The nanobody in this study covers a patch of BrxF, a P-loop-containing protein of the BREX-3 system in Bacillota. The patch consists mostly of loops, with neighbouring pieces of strand and helix.

Target sequence, possibly a single domain of the protein: MGKTIEYGNLIRHKNAISQLIIYWTRTENLPLRPVSISKILSEELQRISPRSRTMRLATCFQTVLAQYPDSVVIKDIDVMFNPAYQVDVLKILTEARKSKPYSVIWPGRYENGTLYYSEQGYQDYKAYEVKNYDITCVI

Starting nanobody: EVQLVESGGGLVQTGDSLRLSCAASGSDFSRYSAAWFRQAPGKQRELVARVDTDGSTYYADFAKVRFTISRDTAKQTVYLQMSSLRPEDTAVYYCAVKQGAIAYWGQGTQVTVSS

Folding the sequences together gives this model.
Amino acid sequence: MGKTIEYGNLIRHKNAISQLIIYWTRTENLPLRPVSISKILSEELQRISPRSRTMRLATCFQTVLAQYPDSVVIKDIDVMFNPAYQVDVLKILTEARKSKPYSVIWPGRYENGTLYYSEQGYQDYKAYEVKNYDITCVI
Amino acid sequence: EVQLVESGGGLVQTGDSLRLSCAASGSDFSRYSAAWFRQAPGKQRELVARVDTDGSTYYADFAKVRFTISRDTAKQTVYLQMSSLRPEDTAVYYCAVKQGAIAYWGQGTQVTVSS
């Protein structure tokens, strides 16, 4: 299911990877050229009543993603972690990968097989075990 | 990058008061939510109190009456005023600041409350 890979090994095998690629490592030193979706995704969500945003978040994300070329690397997905949505963000990301080849930069941290957003004690805290998702995490 | 240094911990007796300080450097402190956490031996780290960028505060149930979080933006410092201390408050207290997905932590300051 989910697995991890070092960046050097990813470059050799990238064309064979059908899973969603998630970058955690220090991406500022890598030639990724990511695009920020924070503004566009927020604007799409603002057109929807607050009560509908949870149900429509996945569709909004896919609509935004469709505006970019295949193989785009996106960043700044923080708006998806709004605690009011109560969604599985990784599931949304992996479902979108089934129809659109793209990669994402993780805004939080990775530790011992788990991707984290925020910290325990904050309302937006999330922990995702990599092995439970159809992803390749670059560490 | 933000660097945080806690101070003010120590050994006190039940019923005492103690004021913890956390000095921030490296970045504009006012852009971050600031918080105090604590971790007792063998337990998970838990939120004590938080002050958000708009000045609103939140307290854990055990802290609502006895503890006060405050922030001095000019000094880039956040404080935790603790009163009516109990042995159960014995822990390492950590200062944290957070913007979005990532929190920055201090090294912690030990508070020990004897009976």

The structures and binding outcomes below are all predictions, with no affinity measurement behind them. Residues are numbered sequentially along each chain, not by an antibody scheme.

The target surface comprises the stretch from Y117 to D124, the segment from P107 to R109, and the helical residue D78. Edits are always to the binder. Each design is compared with the template, the best sequence so far, and its edits are carried forward only if it becomes the new template.

## Design 1: K98->R + A101->L + I102->R

In the binder's CDR3, K98 lies against target S118 and Y122 and forms a salt bridge with D124. A101 rests on P107 and Y117, its backbone hydrogen-bonded to that of S118, while I102 contacts G108. The predicted verdict on these edits is reduced binding. No reliable pose emerges. All three side chains grow, so crowding is plausible, though no single edit can be blamed.

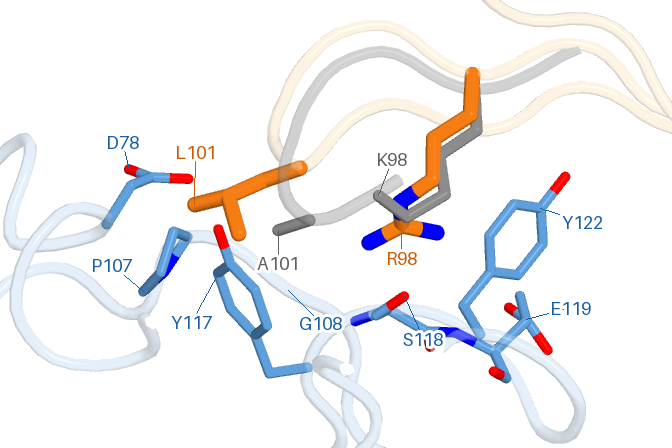
A101->L and K98->R laid onto the template's pose near target Y117, S118 and Y122, with old side chains gray, new ones orange and target residues blue. Throughout, dashed lines are the polar contacts of just the one model drawn; the discussion ignores those that don't recur across predictions.

## Design 2: A34->P + G100->L

A34 in CDR1 has no steady contact, and G100 in CDR3 only grazes target D78, Y117, S118 and D124. In this mutant, predicted binding is enhanced, and it becomes the template. L100 packs against D78, P34 brushes Y122, and the backbone of binder S33 gains a hydrogen bond to Y122. Leucine may fill space that glycine leaves empty, while proline may stiffen CDR1; their contributions cannot be separated.

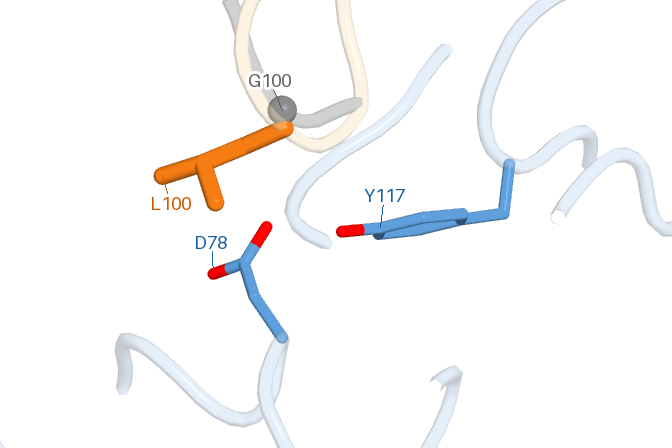
G100->L beside target D78 and Y117.

## Design 3: R31->L + S33->I

Both positions lie in CDR1, where R31 makes no lasting contact and S33 hydrogen-bonds to target Y122 through its backbone. With these edits, the binder is predicted to grip the target about the same, so the template stays. L31 remains out of contact. I33 keeps the bond, which needs no serine hydroxyl, and adds packing on Y122, but the extra contact brings no net gain here.

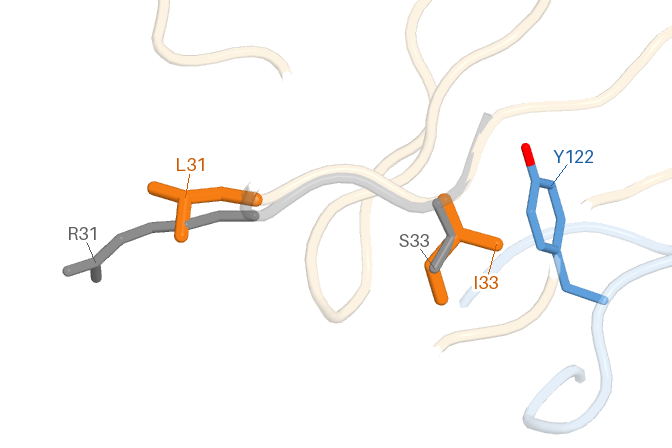
S33->I and R31->L, with target Y122.

## Design 4: S33->D + P34->D + K98->R

S33 and P34 sit by target Y122, while K98 hydrogen-bonds to S118 and pairs with D124. The computed verdict is greatly reduced binding, and the complex cannot be modelled with confidence. Two new carboxylates may be unwelcome beside an aromatic ring and near the acidic D124. Arginine keeps the charge at position 98, but may not fit as lysine does.

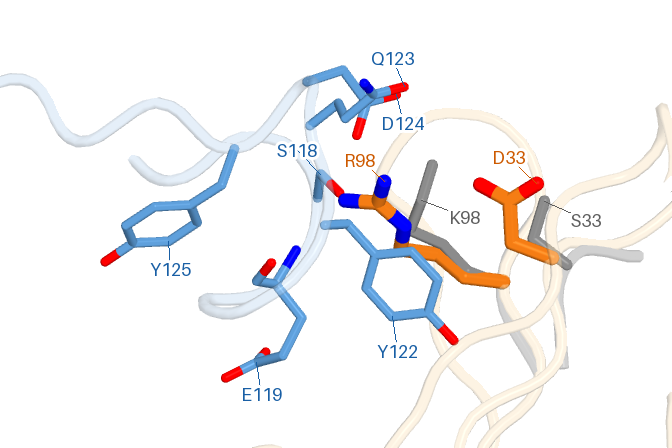
K98->R and S33->D laid onto the template's pose near target S118, Y122 and D124.

## Design 5: S33->F + A101->F

Both original residues are small and hydrogen-bond through the backbone, S33 to target Y122 and A101 to S118. Predicted binding of the mutant is sharply diminished, with no dependable pose. A backbone bond draws the chains close together, so either phenyl ring could be too bulky for its site.

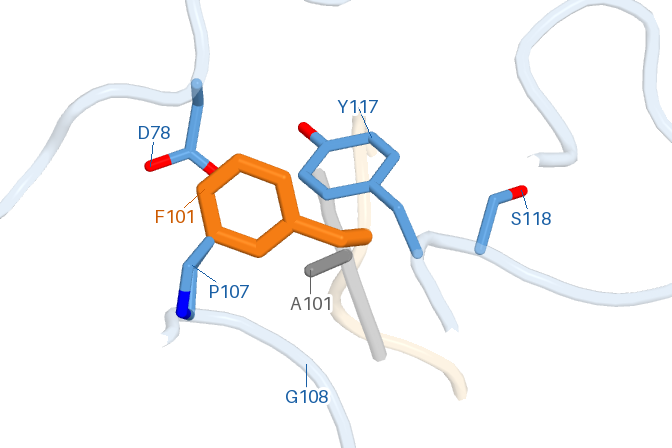
A101->F laid onto the template's pose near target P107, Y117 and S118.

## Design 6: D28->G + S33->I + D52->E

D28 in CDR1 has no steady contact, S33 bonds to target Y122, and D52 in CDR2 grazes Q123. With these edits, the binder is expected to grip the target better, and this becomes the template. I33 again adds packing on Y122, and framework F37 now reaches G121. G28 makes no contact, and E52 still only grazes Q123. A snugger fit around the target loop may help, but isoleucine gave no net gain in design 3 and cannot take sole credit.

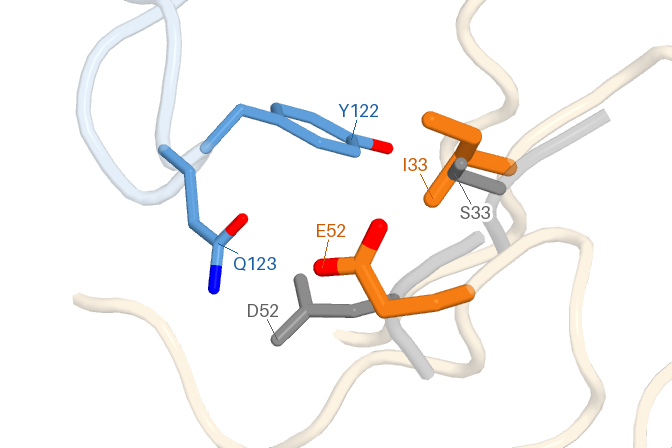
S33->I and D52->E near target Y122 and Q123.

## Design 7: A35->L + A103->K

A35 in CDR1 rests against target Y122, and A103 in CDR3 against E119. The predicted verdict is much weaker binding, without a trustworthy pose. Lysine could in principle pair with E119, but a complementary charge helps only if the side chain fits. Leucine may also take up room that the tyrosine needs.

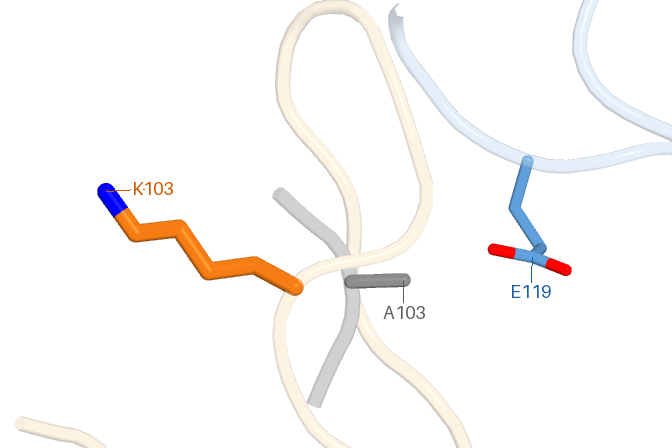
A103->K laid onto the template's pose beside target E119.

## Design 8: I33->F + R50->F

I33 and the CDR2 residue R50 both lie against target Y122, and R50 also hydrogen-bonds to the backbone of G121. In this mutant, modelled binding is greatly diminished, and the pose is uncertain. Phenylalanine cannot supply arginine's side-chain hydrogen bond, and two rigid rings may crowd Y122 instead of stacking on it.

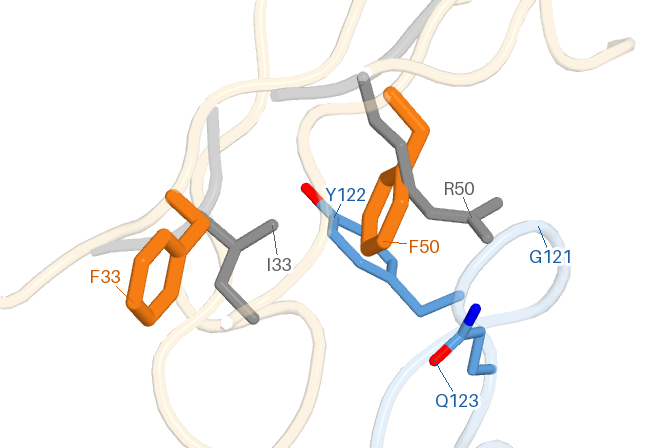
R50->F and I33->F laid onto the template's pose near target G121, Y122 and Q123.

## Design 9: K98->G + L100->H + I102->F

K98 supplies the salt bridge to target D124, L100 covers D78, and I102 meets G108. With these edits, the binder is predicted to grip the target far worse, and no convincing complex forms. Glycine can provide neither the charge nor the packing of lysine. That is a likely cost, although the two new rings may contribute.

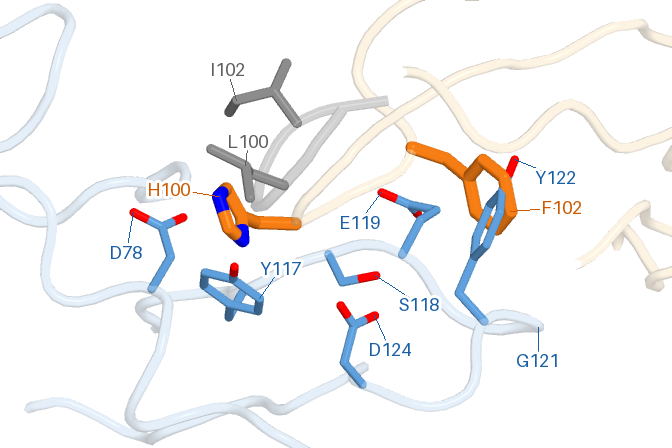
L100->H and I102->F laid onto the template's pose near target D78 and Y117.

## Design 10: A35->I + I102->H

A35 touches target Y122, and I102 lies on G108. The computed verdict is a large drop in binding, with no reliable placement of the binder. As in design 7, a larger residue at position 35 may obstruct Y122. The more polar histidine may also be a poor substitute for isoleucine.

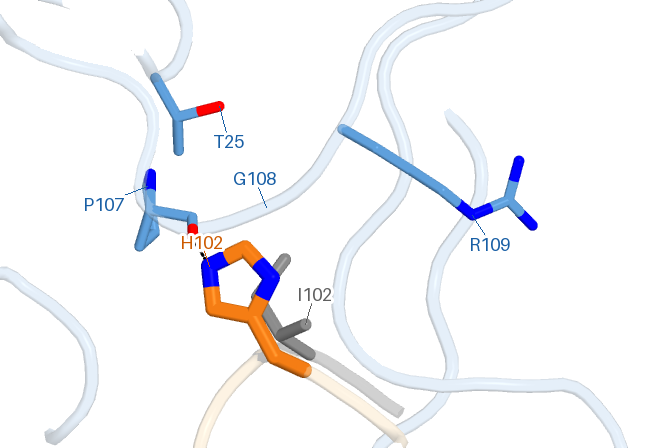
I102->H near target P107, G108 and R109.

## Design 11: R31->S + I33->E + P34->A

R31 has no steady partner, I33 packs on and bonds to target Y122, and P34 touches it lightly. Predicted binding of this mutant is strongly diminished, and its pose is unresolved. Alanine at 34 is compatible with the starting complex, so suspicion falls more on E33, an acid beside the ring like D33 in design 4. Losing the proline may add to the cost.

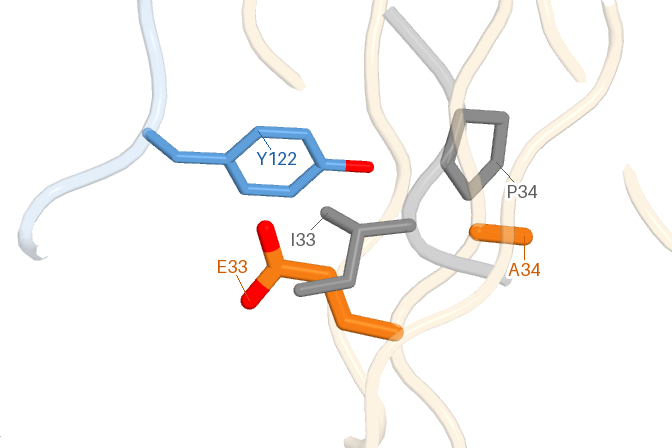
I33->E and P34->A beside target Y122.

## Design 12: E52->Y + A96->Y + A101->I

E52 grazes target Q123, A96 in CDR3 grazes Y122, and A101 fits against P107 and Y117. With these edits, the binder is expected to grip the target far worse, and no pose is dependable. Light contact need not mean spare room for tyrosine. Isoleucine, like leucine and phenylalanine before it, may also be too large for position 101.

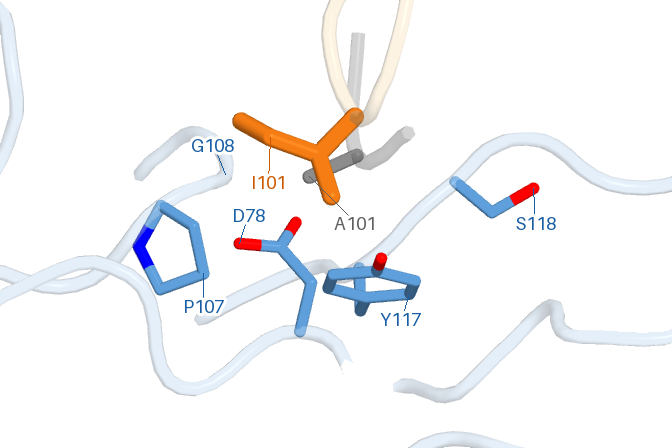
A101->I laid onto the template's pose near target P107, Y117 and S118.

## Design 13: E52->D + A101->S

E52 just reaches target Q123, while A101 contacts P107 and Y117 and pairs backbones with S118. The predicted verdict is reduced binding. D52 still grazes Q123, which binder R50 now packs against. S101 keeps Y117 and hydrogen-bonds to the S118 backbone, but loses P107, and binder I102 leaves G108. A polar hydroxyl may suit this nook less well than a plain methyl, though the reversion at 52 could also matter.

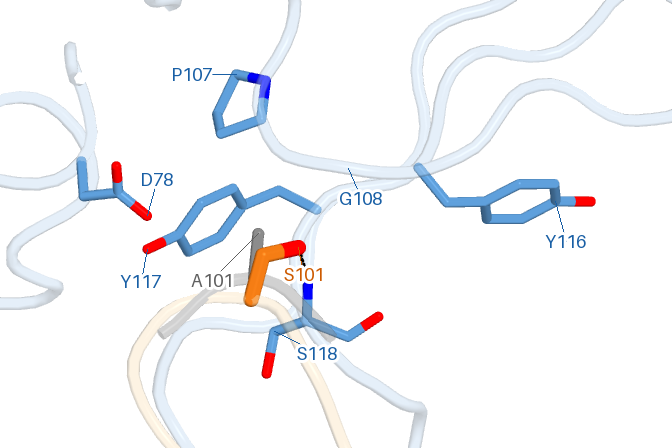
A101->S near target P107, G108, Y117 and S118.

## Design 14: P34->A + L100->G + I102->T

P34 brushes target Y122, L100 packs on D78, and I102 on G108. In this mutant, which undoes design 2, computed binding is greatly diminished. A34 loses contact, G100 merely skims its neighbours, and T102 grazes P107. Binder K98 gains a hydrogen bond to S118, but I33 and A101 lose their backbone bonds and F37 leaves G121. These scattered losses suggest that the replaced residues help seat the whole interface.

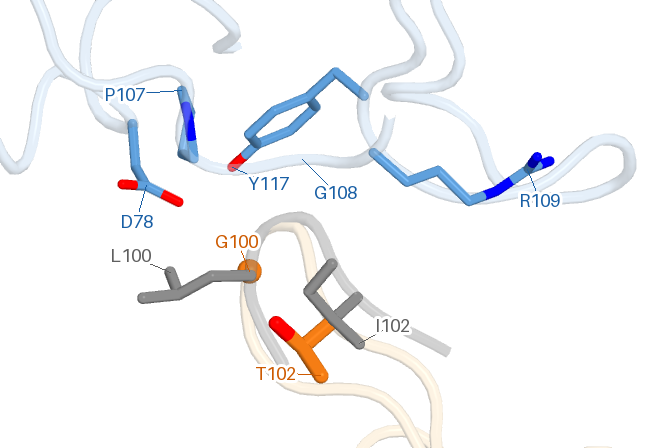
L100->G and I102->T near target D78, P107 and G108.

## Design 15: A96->G + K98->T

A96 lightly touches target Y122, while K98 lies along S118 and Y122 and pairs with D124. With these edits, the binder is predicted to grip the target much worse, and it finds no reliable pose. Threonine is short and uncharged, so the salt bridge cannot survive. Glycine at 96 may also loosen the base of CDR3.

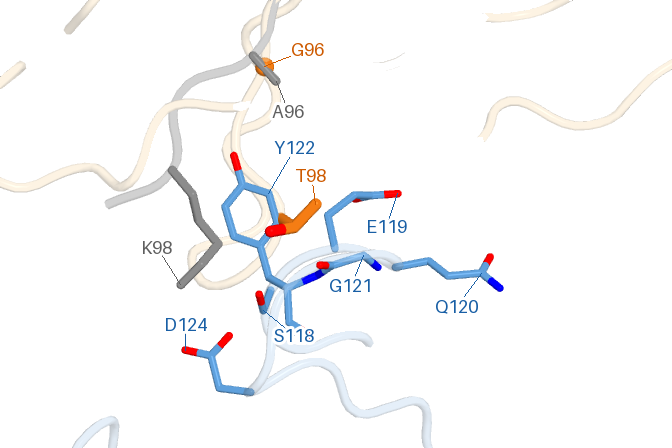
K98->T and A96->G laid onto the template's pose near target S118, Y122 and D124.

## Design 16: I33->R + L100->M

I33 holds target Y122 by packing and a backbone bond, and L100 rests on D78. The modelled verdict is greatly reduced binding. M100 still packs on D78, whereas R33 gives up Y122 for a salt bridge with D124. That exchange is the likelier cause, since binder K98 already offers D124 a partner and a new ion pair need not repay lost packing.

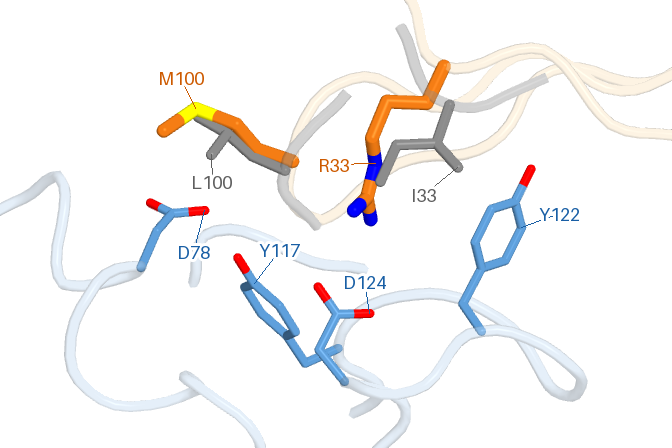
L100->M and I33->R among target D78, Y117, Y122 and D124.

## Design 17: R31->L + Q99->R

Neither R31 in CDR1 nor Q99 in CDR3 steadily touches the target. Predicted binding of the mutant is enhanced, and it becomes the template. Neither new residue makes a steady contact either, so the contacts do not explain the gain. An indirect effect on loop shape or charge distribution is possible.

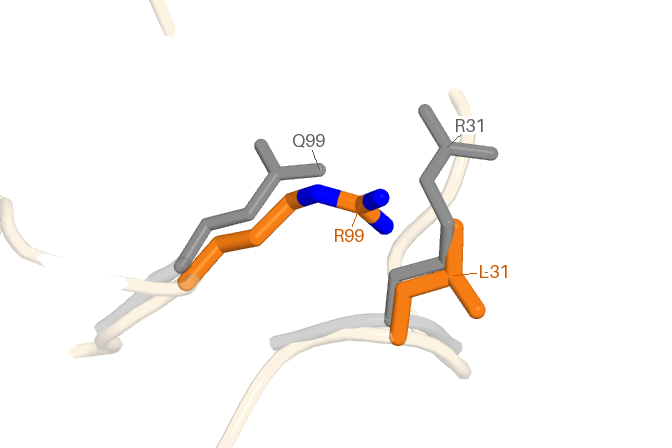
R31->L and Q99->R, with no target residue close enough to be drawn.

## Design 18: E52->W + A103->M

In this template, E52 grazes target Q123 and A103 only brushes E119. With these edits, the binder is expected to grip the target far worse. It adopts a different pose, in which W52 lies against D78, V79, F81, N82, P83 and D124, and M103 has no steady contact. The tryptophan's broad footprint probably comes at the expense of the original fit.

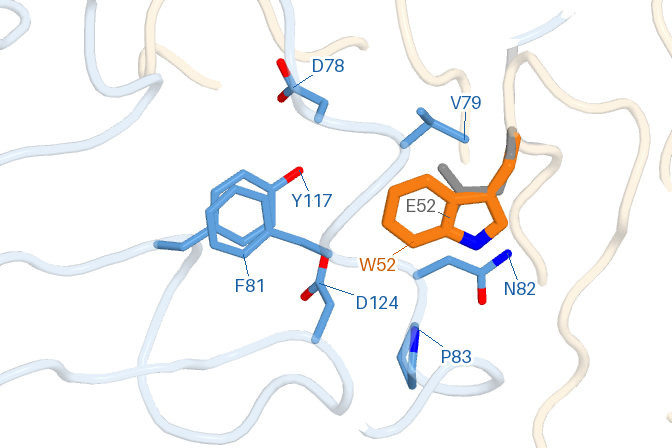
E52->W near target D78, F81, P83 and D124, with the template laid onto this design's pose.

## What the target asks of a binder

Design 17 is the best overall, carrying D28->G + R31->L + S33->I + A34->P + D52->E + Q99->R + G100->L. It is predicted to bind far better than the starting nanobody, with moderate confidence in the modelled interface.

Its sequence is: EVQLVESGGGLVQTGDSLRLSCAASGSGFSLYIPAWFRQAPGKQRELVARVETDGSTYYADFAKVRFTISRDTAKQTVYLQMSSLRPEDTAVYYCAVKRLAIAYWGQGTQVTVSS

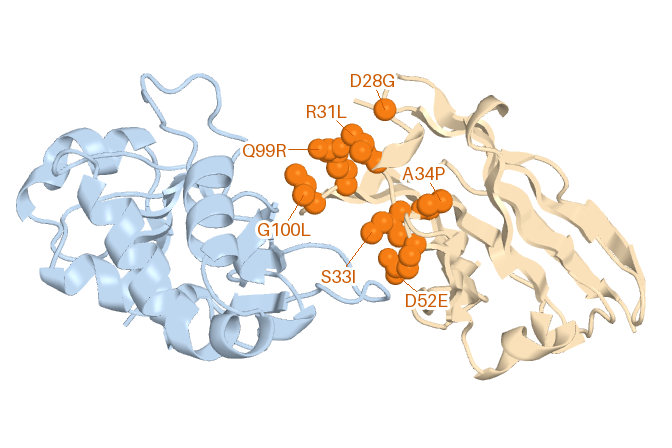
The whole final complex, with the target pale blue, the binder pale orange and side chains that differ from the start as orange spheres.

The predictions favor a close fit around target Y122, built from binder I33, A35, F37, R50 and K98. Position 33 suits isoleucine or serine, with its backbone bond intact, and 35 appears to need a small side chain. Framework F37 and L47 cover G121, R50 bonds to its backbone, and W105 lies against E119.

In CDR3, they favor lysine at 98 to pair with target D124, alanine at 101 against P107 and Y117 with its backbone bonded to S118, and aliphatic residues at 100 and 102 to cover D78 and G108. P34, E52 and the non-contacting G28, L31 and R99 are worth keeping, though their individual contributions are unknown.

Because every design combines edits, the warnings rest on recurring patterns. The predictions disfavor charged or aromatic residues at 33, replacing K98 or I102, aromatic bulk at 52, and enlarging the alanines at 35, 101 and 103.